Biochemist: How does the starting minibinder sit on its target, a bacterial Roadblock/LAMTOR2 domain-containing protein?

Target: MVEGKPAQIVEVLRQLKQENPDVEALSVVSLDGLPIASLLPPDAEEDRVAAMSAAILALGERALDELKKGTLEQAYVKGEFGYVITTGIKNLAALMVVTNREAKLGMVMLTIKKGVEELSKLI

Starting binder: MSERDRRDAAEAAKIFRKYLSKRINGEPADDEELVNQVVAFGVSPANARRIVRFARAFGQLLKEMGPGTELLKELVAGKLALAVMRRKQ

The predicted pose of the binder on its target:
Amino acid sequence: MVEGKPAQIVEVLRQLKQENPDVEALSVVSLDGLPIASLLPPDAEEDRVAAMSAAILALGERALDELKKGTLEQAYVKGEFGYVITTGIKNLAALMVVTNREAKLGMVMLTIKKGVEELSKLI
Amino acid sequence: MSERDRRDAAEAAKIFRKYLSKRINGEPADDEELVNQVVAFGVSPANARRIVRFARAFGQLLKEMGPGTELLKELVAGKLALAVMRRKQ
């Protein structure tokens, strides 16, 4: 069960953040939206971040289903001051990555790819 | 999915829709009663408390977003029902 490995998952998140300093927050949520693990700044709340991630995924999944575009792989939200990117993991969970605007998107996508690969082993 | 699983999921979704509506409208919402209802589906008390904590966070988010969130409420109720179905014993 994914819920039995939160310490190992947090360690993966720490490594990802260390390798890309423009990553400001990371969260892993189950596809039904429950938080599994996170690495958040002091002013963020895990349950609230999980709720926001689940809402984004729910609307994205509905849009893809309605338009017959298949399973959600990634949701990309670009803001004035950064990115919020949520990527599916084995149809079991999702990795949410929050970056500042200085982040190079190519490097963020490589960080996400590595994270999904490592987290797939744990879930 | 079996026919019983479909009925349980629909029933769970209805329970969460009612709870979320109360939270959105600022009406009294009884979290302990919701925990008991989730346990009645066969979910462990620990997992039921996790699901209800998450439902409370969703309710607060939806309330803060204001009017125009009916579709999102329906989708979130469905996700909470899925969380129940995935954790039935």

Structural biologist: Its helices 3 and 4 lie across a nonpolar helical patch that includes target Ala51, Ala54, Ala55, Ala58 and Leu59, and reach the target loop from Leu31 to Pro35. Salt bridges line the edges. All structures and binding outcomes here are computational estimates, and none has been measured. Each candidate is compared with the parent sequence, the best design so far.

Biochemist: What does E3R/L62M do?

Structural biologist: Predicted affinity decreases sharply. Neither binder Glu3 in helix 1 nor Leu62 in helix 3 steadily touches the target, and the candidate cannot be placed reliably, so contacts don't explain the drop.

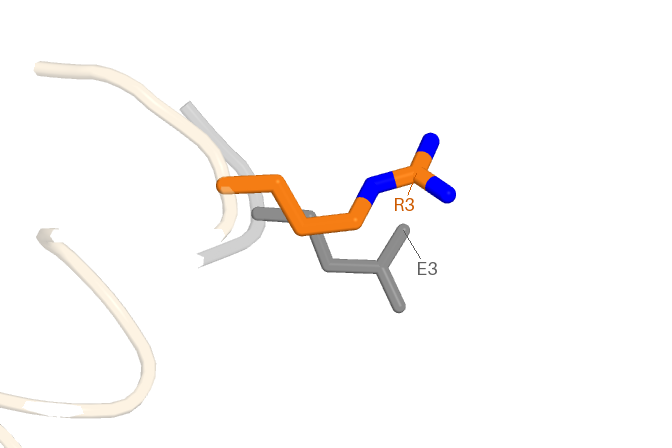
E3R, with the old side chain gray and the new orange; target residues, otherwise blue, are too distant to appear. Dashes in these pictures mark polar contacts in a single prediction; the text counts only contacts that most of the models share.

Biochemist: And R86E/R87Y, in helix 4?

Structural biologist: It ranks lower. Both arginines pair with target Asp32 in the parent sequence, and Arg87 also with target Glu3. The new pose is uncertain, but removing positive charge and adding an acid probably suits these partners poorly.

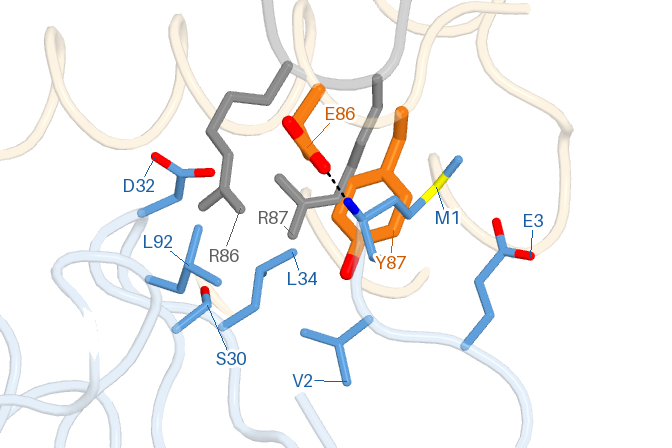
R86E/R87Y near target Glu3, Ser30, Asp32 and Leu34.

Biochemist: What about F54W, in helix 3?

Structural biologist: Computed binding goes down. Binder Phe54 nestles among target Gly33, Leu34, Ala50, Ala51 and Ala54. Tryptophan may be too bulky there, though no dependable pose shows it.

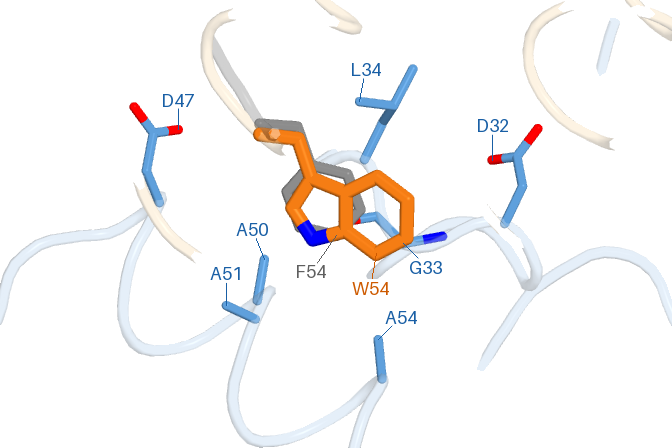
F54W with target Gly33, Leu34, Ala50 and Ala51.

Biochemist: Next door, R53K?

Structural biologist: Predicted affinity is essentially unchanged. Lysine keeps arginine's packing and salt bridge with target Asp47, suggesting either cation serves. Binder Arg50 loses its hydrogen bond to the target Pro35 backbone. The parent sequence stays.

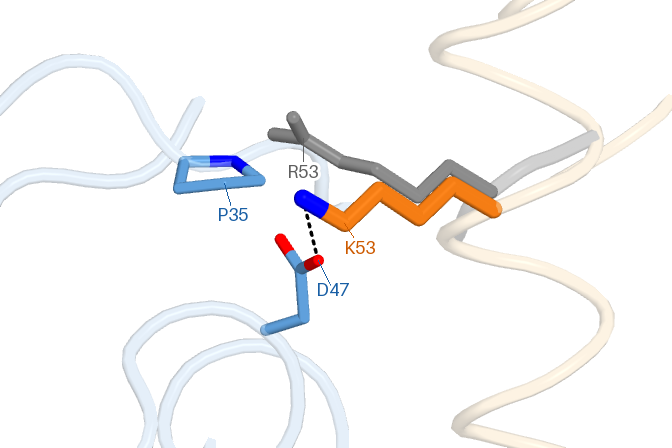
R53K beside target Pro35 and Asp47.

Biochemist: How does F54Q/V76L fare?

Structural biologist: Computed binding goes up greatly, and this becomes the parent sequence. Unlike phenylalanine, Gln54 hydrogen-bonds to the backbone of target Gly33 and Asp47, while resting against Leu34 and Pro35. In helix 4, Leu76 reaches target Ala54, where valine makes no lasting contact. Either mutation could be responsible, and the gain comes despite binder Arg50 losing its hydrogen bond.

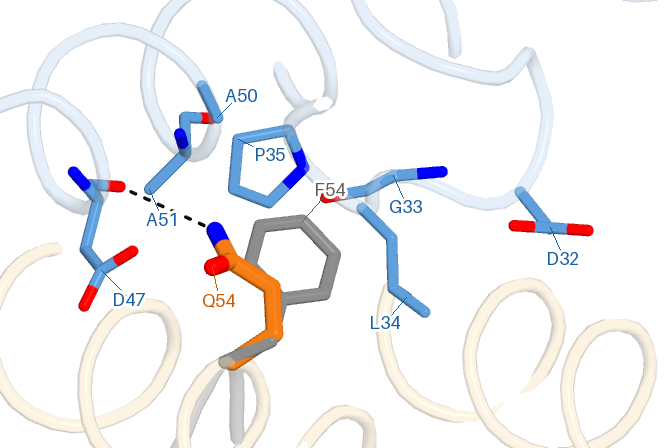
F54Q among target Gly33, Leu34, Pro35 and Asp47.

Biochemist: What happens with L75P/K79Y, in helix 4?

Structural biologist: It ranks far lower. Binder Leu75 covers target Ala58, Leu59 and Arg62, while binder Lys79 bonds to the target Leu31 backbone and pairs with Glu61. No trustworthy pose emerges; proline probably distorts the helix, and tyrosine cannot supply the charge.

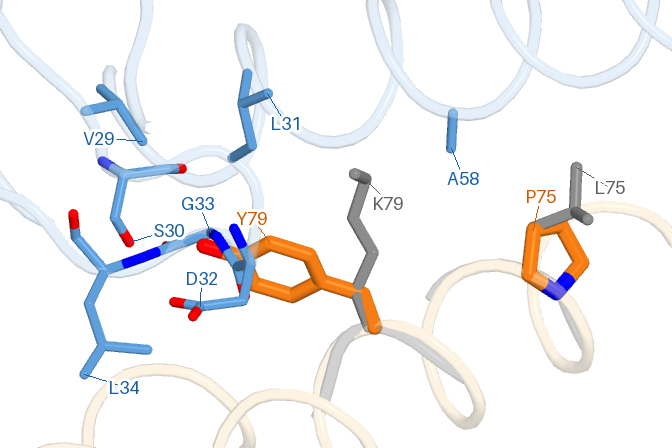
L75P/K79Y laid onto the parent sequence's pose, near target Leu31, Asp32 and Ala58.

Biochemist: And R23I, in helix 1?

Structural biologist: Predicted affinity increases, so Ile23 joins the parent sequence. Neither side chain has a stable target contact, leaving the gain unexplained by the interface.

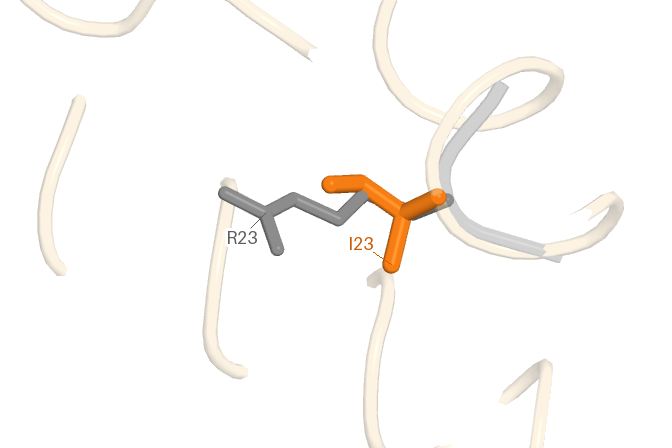
R23I, with no target residue near enough to draw.

Biochemist: What comes of L71F/R87L, at opposite ends of helix 4?

Structural biologist: The candidate ranks higher, and both mutations carry forward. Phe71 packs against target Leu59 and Arg62, which leucine only grazes. Leu87 gives up salt bridges to target Glu3 and Asp32 and just brushes Leu34, while binder Arg86 gains a hydrogen bond to target Ser30. The ring's broader surface may outweigh the lost bridges, but the effects aren't separated.

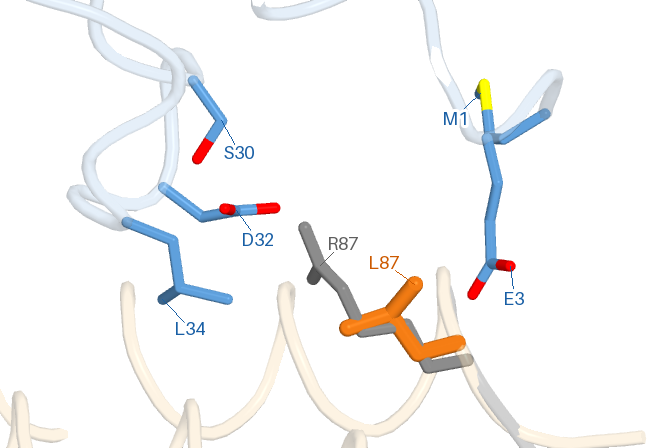
R87L near target Glu3, Ser30, Asp32 and Leu34.

Biochemist: How about L75I/A83L, in the same helix?

Structural biologist: Computed binding goes down steeply. Leu75 sits on target Ala58 and Leu59, whereas isoleucine hardly reaches Ala58 and Arg62, perhaps because it branches nearer the backbone. Leu83 keeps alanine's contact with target Asp32 and adds Leu34, but its bulk might shift the helix, since binder Lys79 loses some packing.

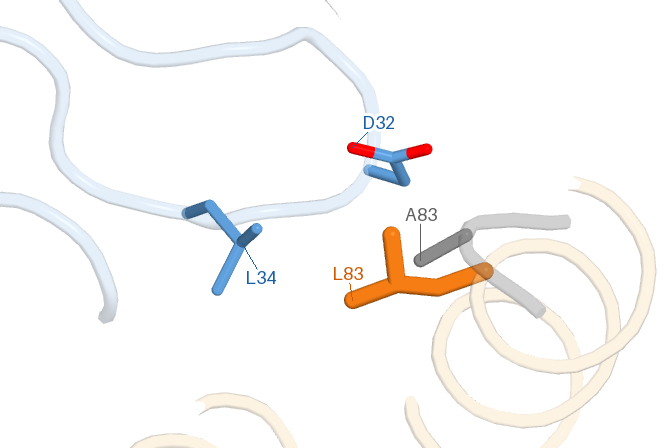
A83L beside target Asp32 and Leu34.

Biochemist: And L72I/L75P?

Structural biologist: Predicted affinity decreases. Ile72 keeps target Leu59 but loses Ala55, and Pro75 keeps target Ala58 but loses Leu59. Thinner coverage of this nonpolar patch by helix 4 is a plausible cause.

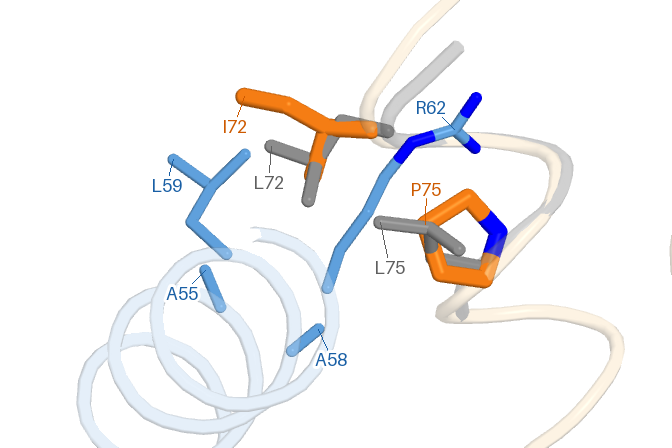
L72I/L75P facing target Ala55, Ala58, Leu59 and Arg62.

Biochemist: In helix 3, what does F58L/E64K give?

Structural biologist: It ranks lower. Binder Phe58 spans target Gly33, Ala51 and Ala54, while leucine retains only Ala51. Binder Glu64 pairs with target Arg48, where lysine brings like charges together. Both lost packing and repulsion may contribute.

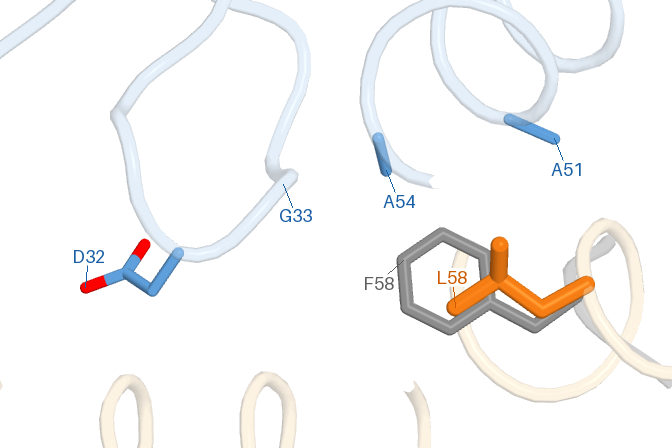
F58L with target Gly33, Ala51 and Ala54.

Biochemist: What about K79E/R86G?

Structural biologist: There is a large decrease in predicted affinity. The mutations remove the cations that pair with target Glu61 and Asp32, respectively. The pose is unresolved, but glutamate likely repels those acids, and glycine may loosen helix 4.

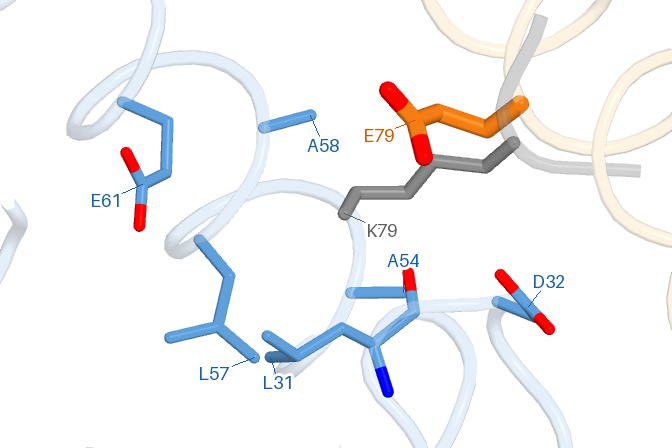
K79E near target Leu31, Asp32 and Glu61.

Biochemist: Where does F58L/L76G land?

Structural biologist: It ranks much lower. Leu58 only skims target Ala51, and Gly76 has no side chain to meet target Ala54. Binder Lys79 also slips off target Ala54 and Leu57. These small alanines seem to need sizeable partners.

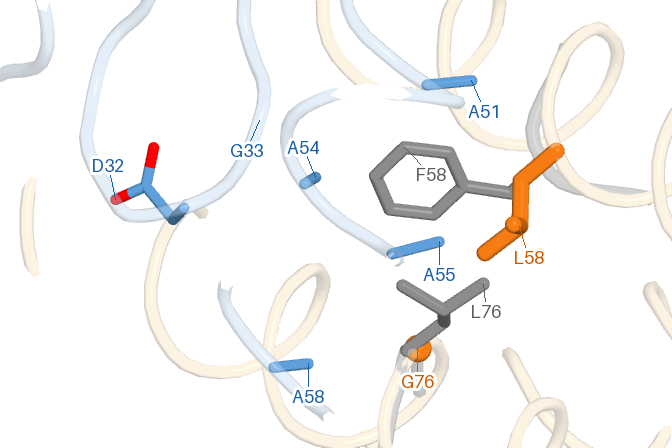
F58L/L76G opposite target Gly33, Ala51 and Ala54.

Biochemist: And Q54R/F71L?

Structural biologist: Computed binding goes far down. Arg54 keeps glutamine's backbone hydrogen bonds and adds a salt bridge to target Asp47, but leaves Leu34. Leu71 loses target Leu59 and scarcely meets Arg62. The extra charge pair apparently cannot offset poorer packing, though either mutation could dominate.

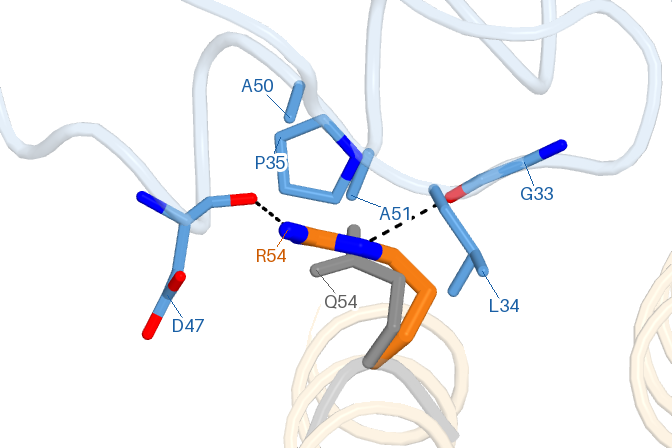
Q54R among target Gly33, Leu34, Pro35 and Asp47.

Biochemist: How does E64A/R86Q compare?

Structural biologist: Predicted affinity decreases greatly. Ala64 loses the salt bridge to target Arg48. Gln86 loses both the bridge to target Asp32 and the hydrogen bond to Ser30. Together, these edge interactions appear to matter considerably.

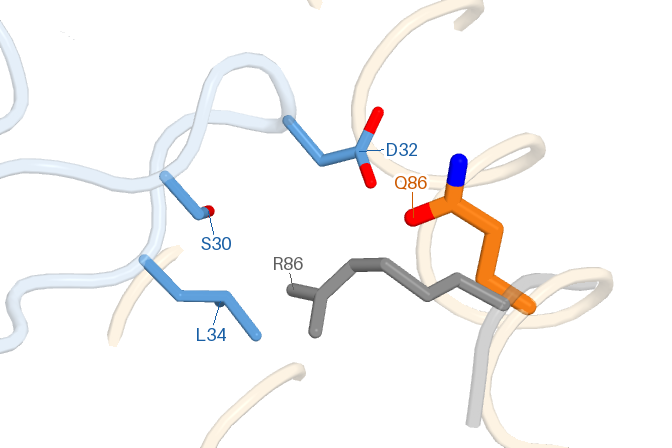
R86Q beside target Ser30, Asp32 and Leu34.

Biochemist: What does L75F do alone?

Structural biologist: It ranks far lower. Phe75 still meets target Ala58, but both it and binder Leu72 lose target Leu59, and binder Gln54 loses its hydrogen bond to target Gly33. The ring may be too large to let the helices seat properly.

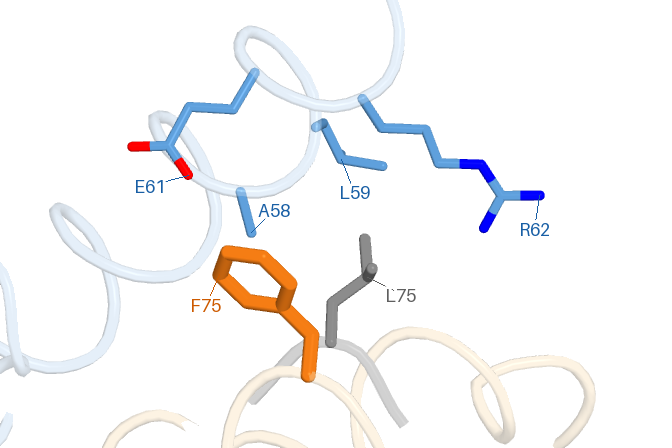
L75F facing target Ala58, Leu59, Glu61 and Arg62.

Biochemist: And L76F?

Structural biologist: Computed binding goes down. Phe76 keeps leucine's contact with target Ala54 and adds Ala55, but binder Arg50 loses target Leu34 and binder Lys79 loses target Leu57. Extra bulk here probably disturbs the fit elsewhere.

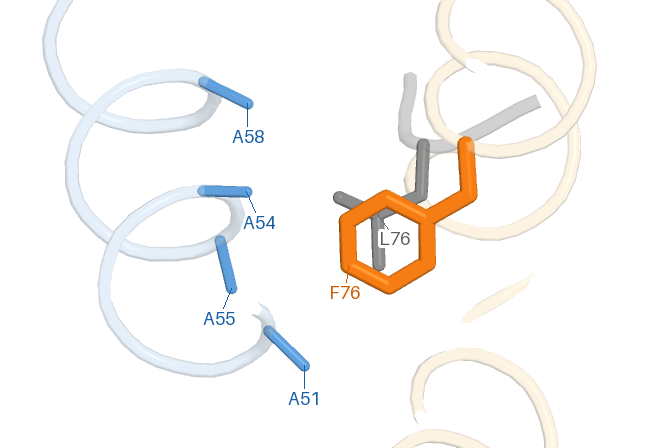
L76F with target Ala51, Ala54, Ala55 and Ala58.

Biochemist: Which design comes out best overall?

Structural biologist: The one carrying R23I/F54Q/L71F/V76L/R87L. It ranks far higher than the start, and its interface is predicted with confidence.

Final binder: MSERDRRDAAEAAKIFRKYLSKIINGEPADDEELVNQVVAFGVSPANARRIVRQARAFGQLLKEMGPGTEFLKELLAGKLALAVMRLKQ

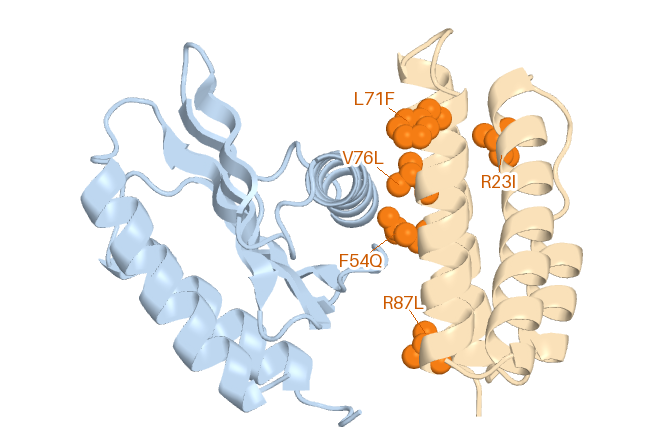
The final complex, with the target pale blue, the binder pale orange and side chains that differ from the start as orange spheres.

Biochemist: So what does this target want from a binder?

Structural biologist: The predictions favor closely fitted nonpolar side chains over the target's alanine-rich helix: binder Phe58 and Phe71, with leucines at 72, 75 and 76. Binder Leu61 packs there too, though it is never varied. At binder position 54 they favor glutamine, whose amide can bond to the target backbone. Around that core they favor complementary charges: binder Lys79 for target Glu61, Arg86 for target Asp32, Glu64 for target Arg48, and arginine or lysine at 53 for target Asp47. Binder Ile23 is also preferred, for no evident reason.

They disfavor tryptophan at binder position 54 and phenylalanine at 75 or 76. Less certainly, because these mutations come in pairs, they disfavor shrinking Phe58, putting proline or glycine in helix 4, and neutralizing or reversing the charges at 64, 79 and 86.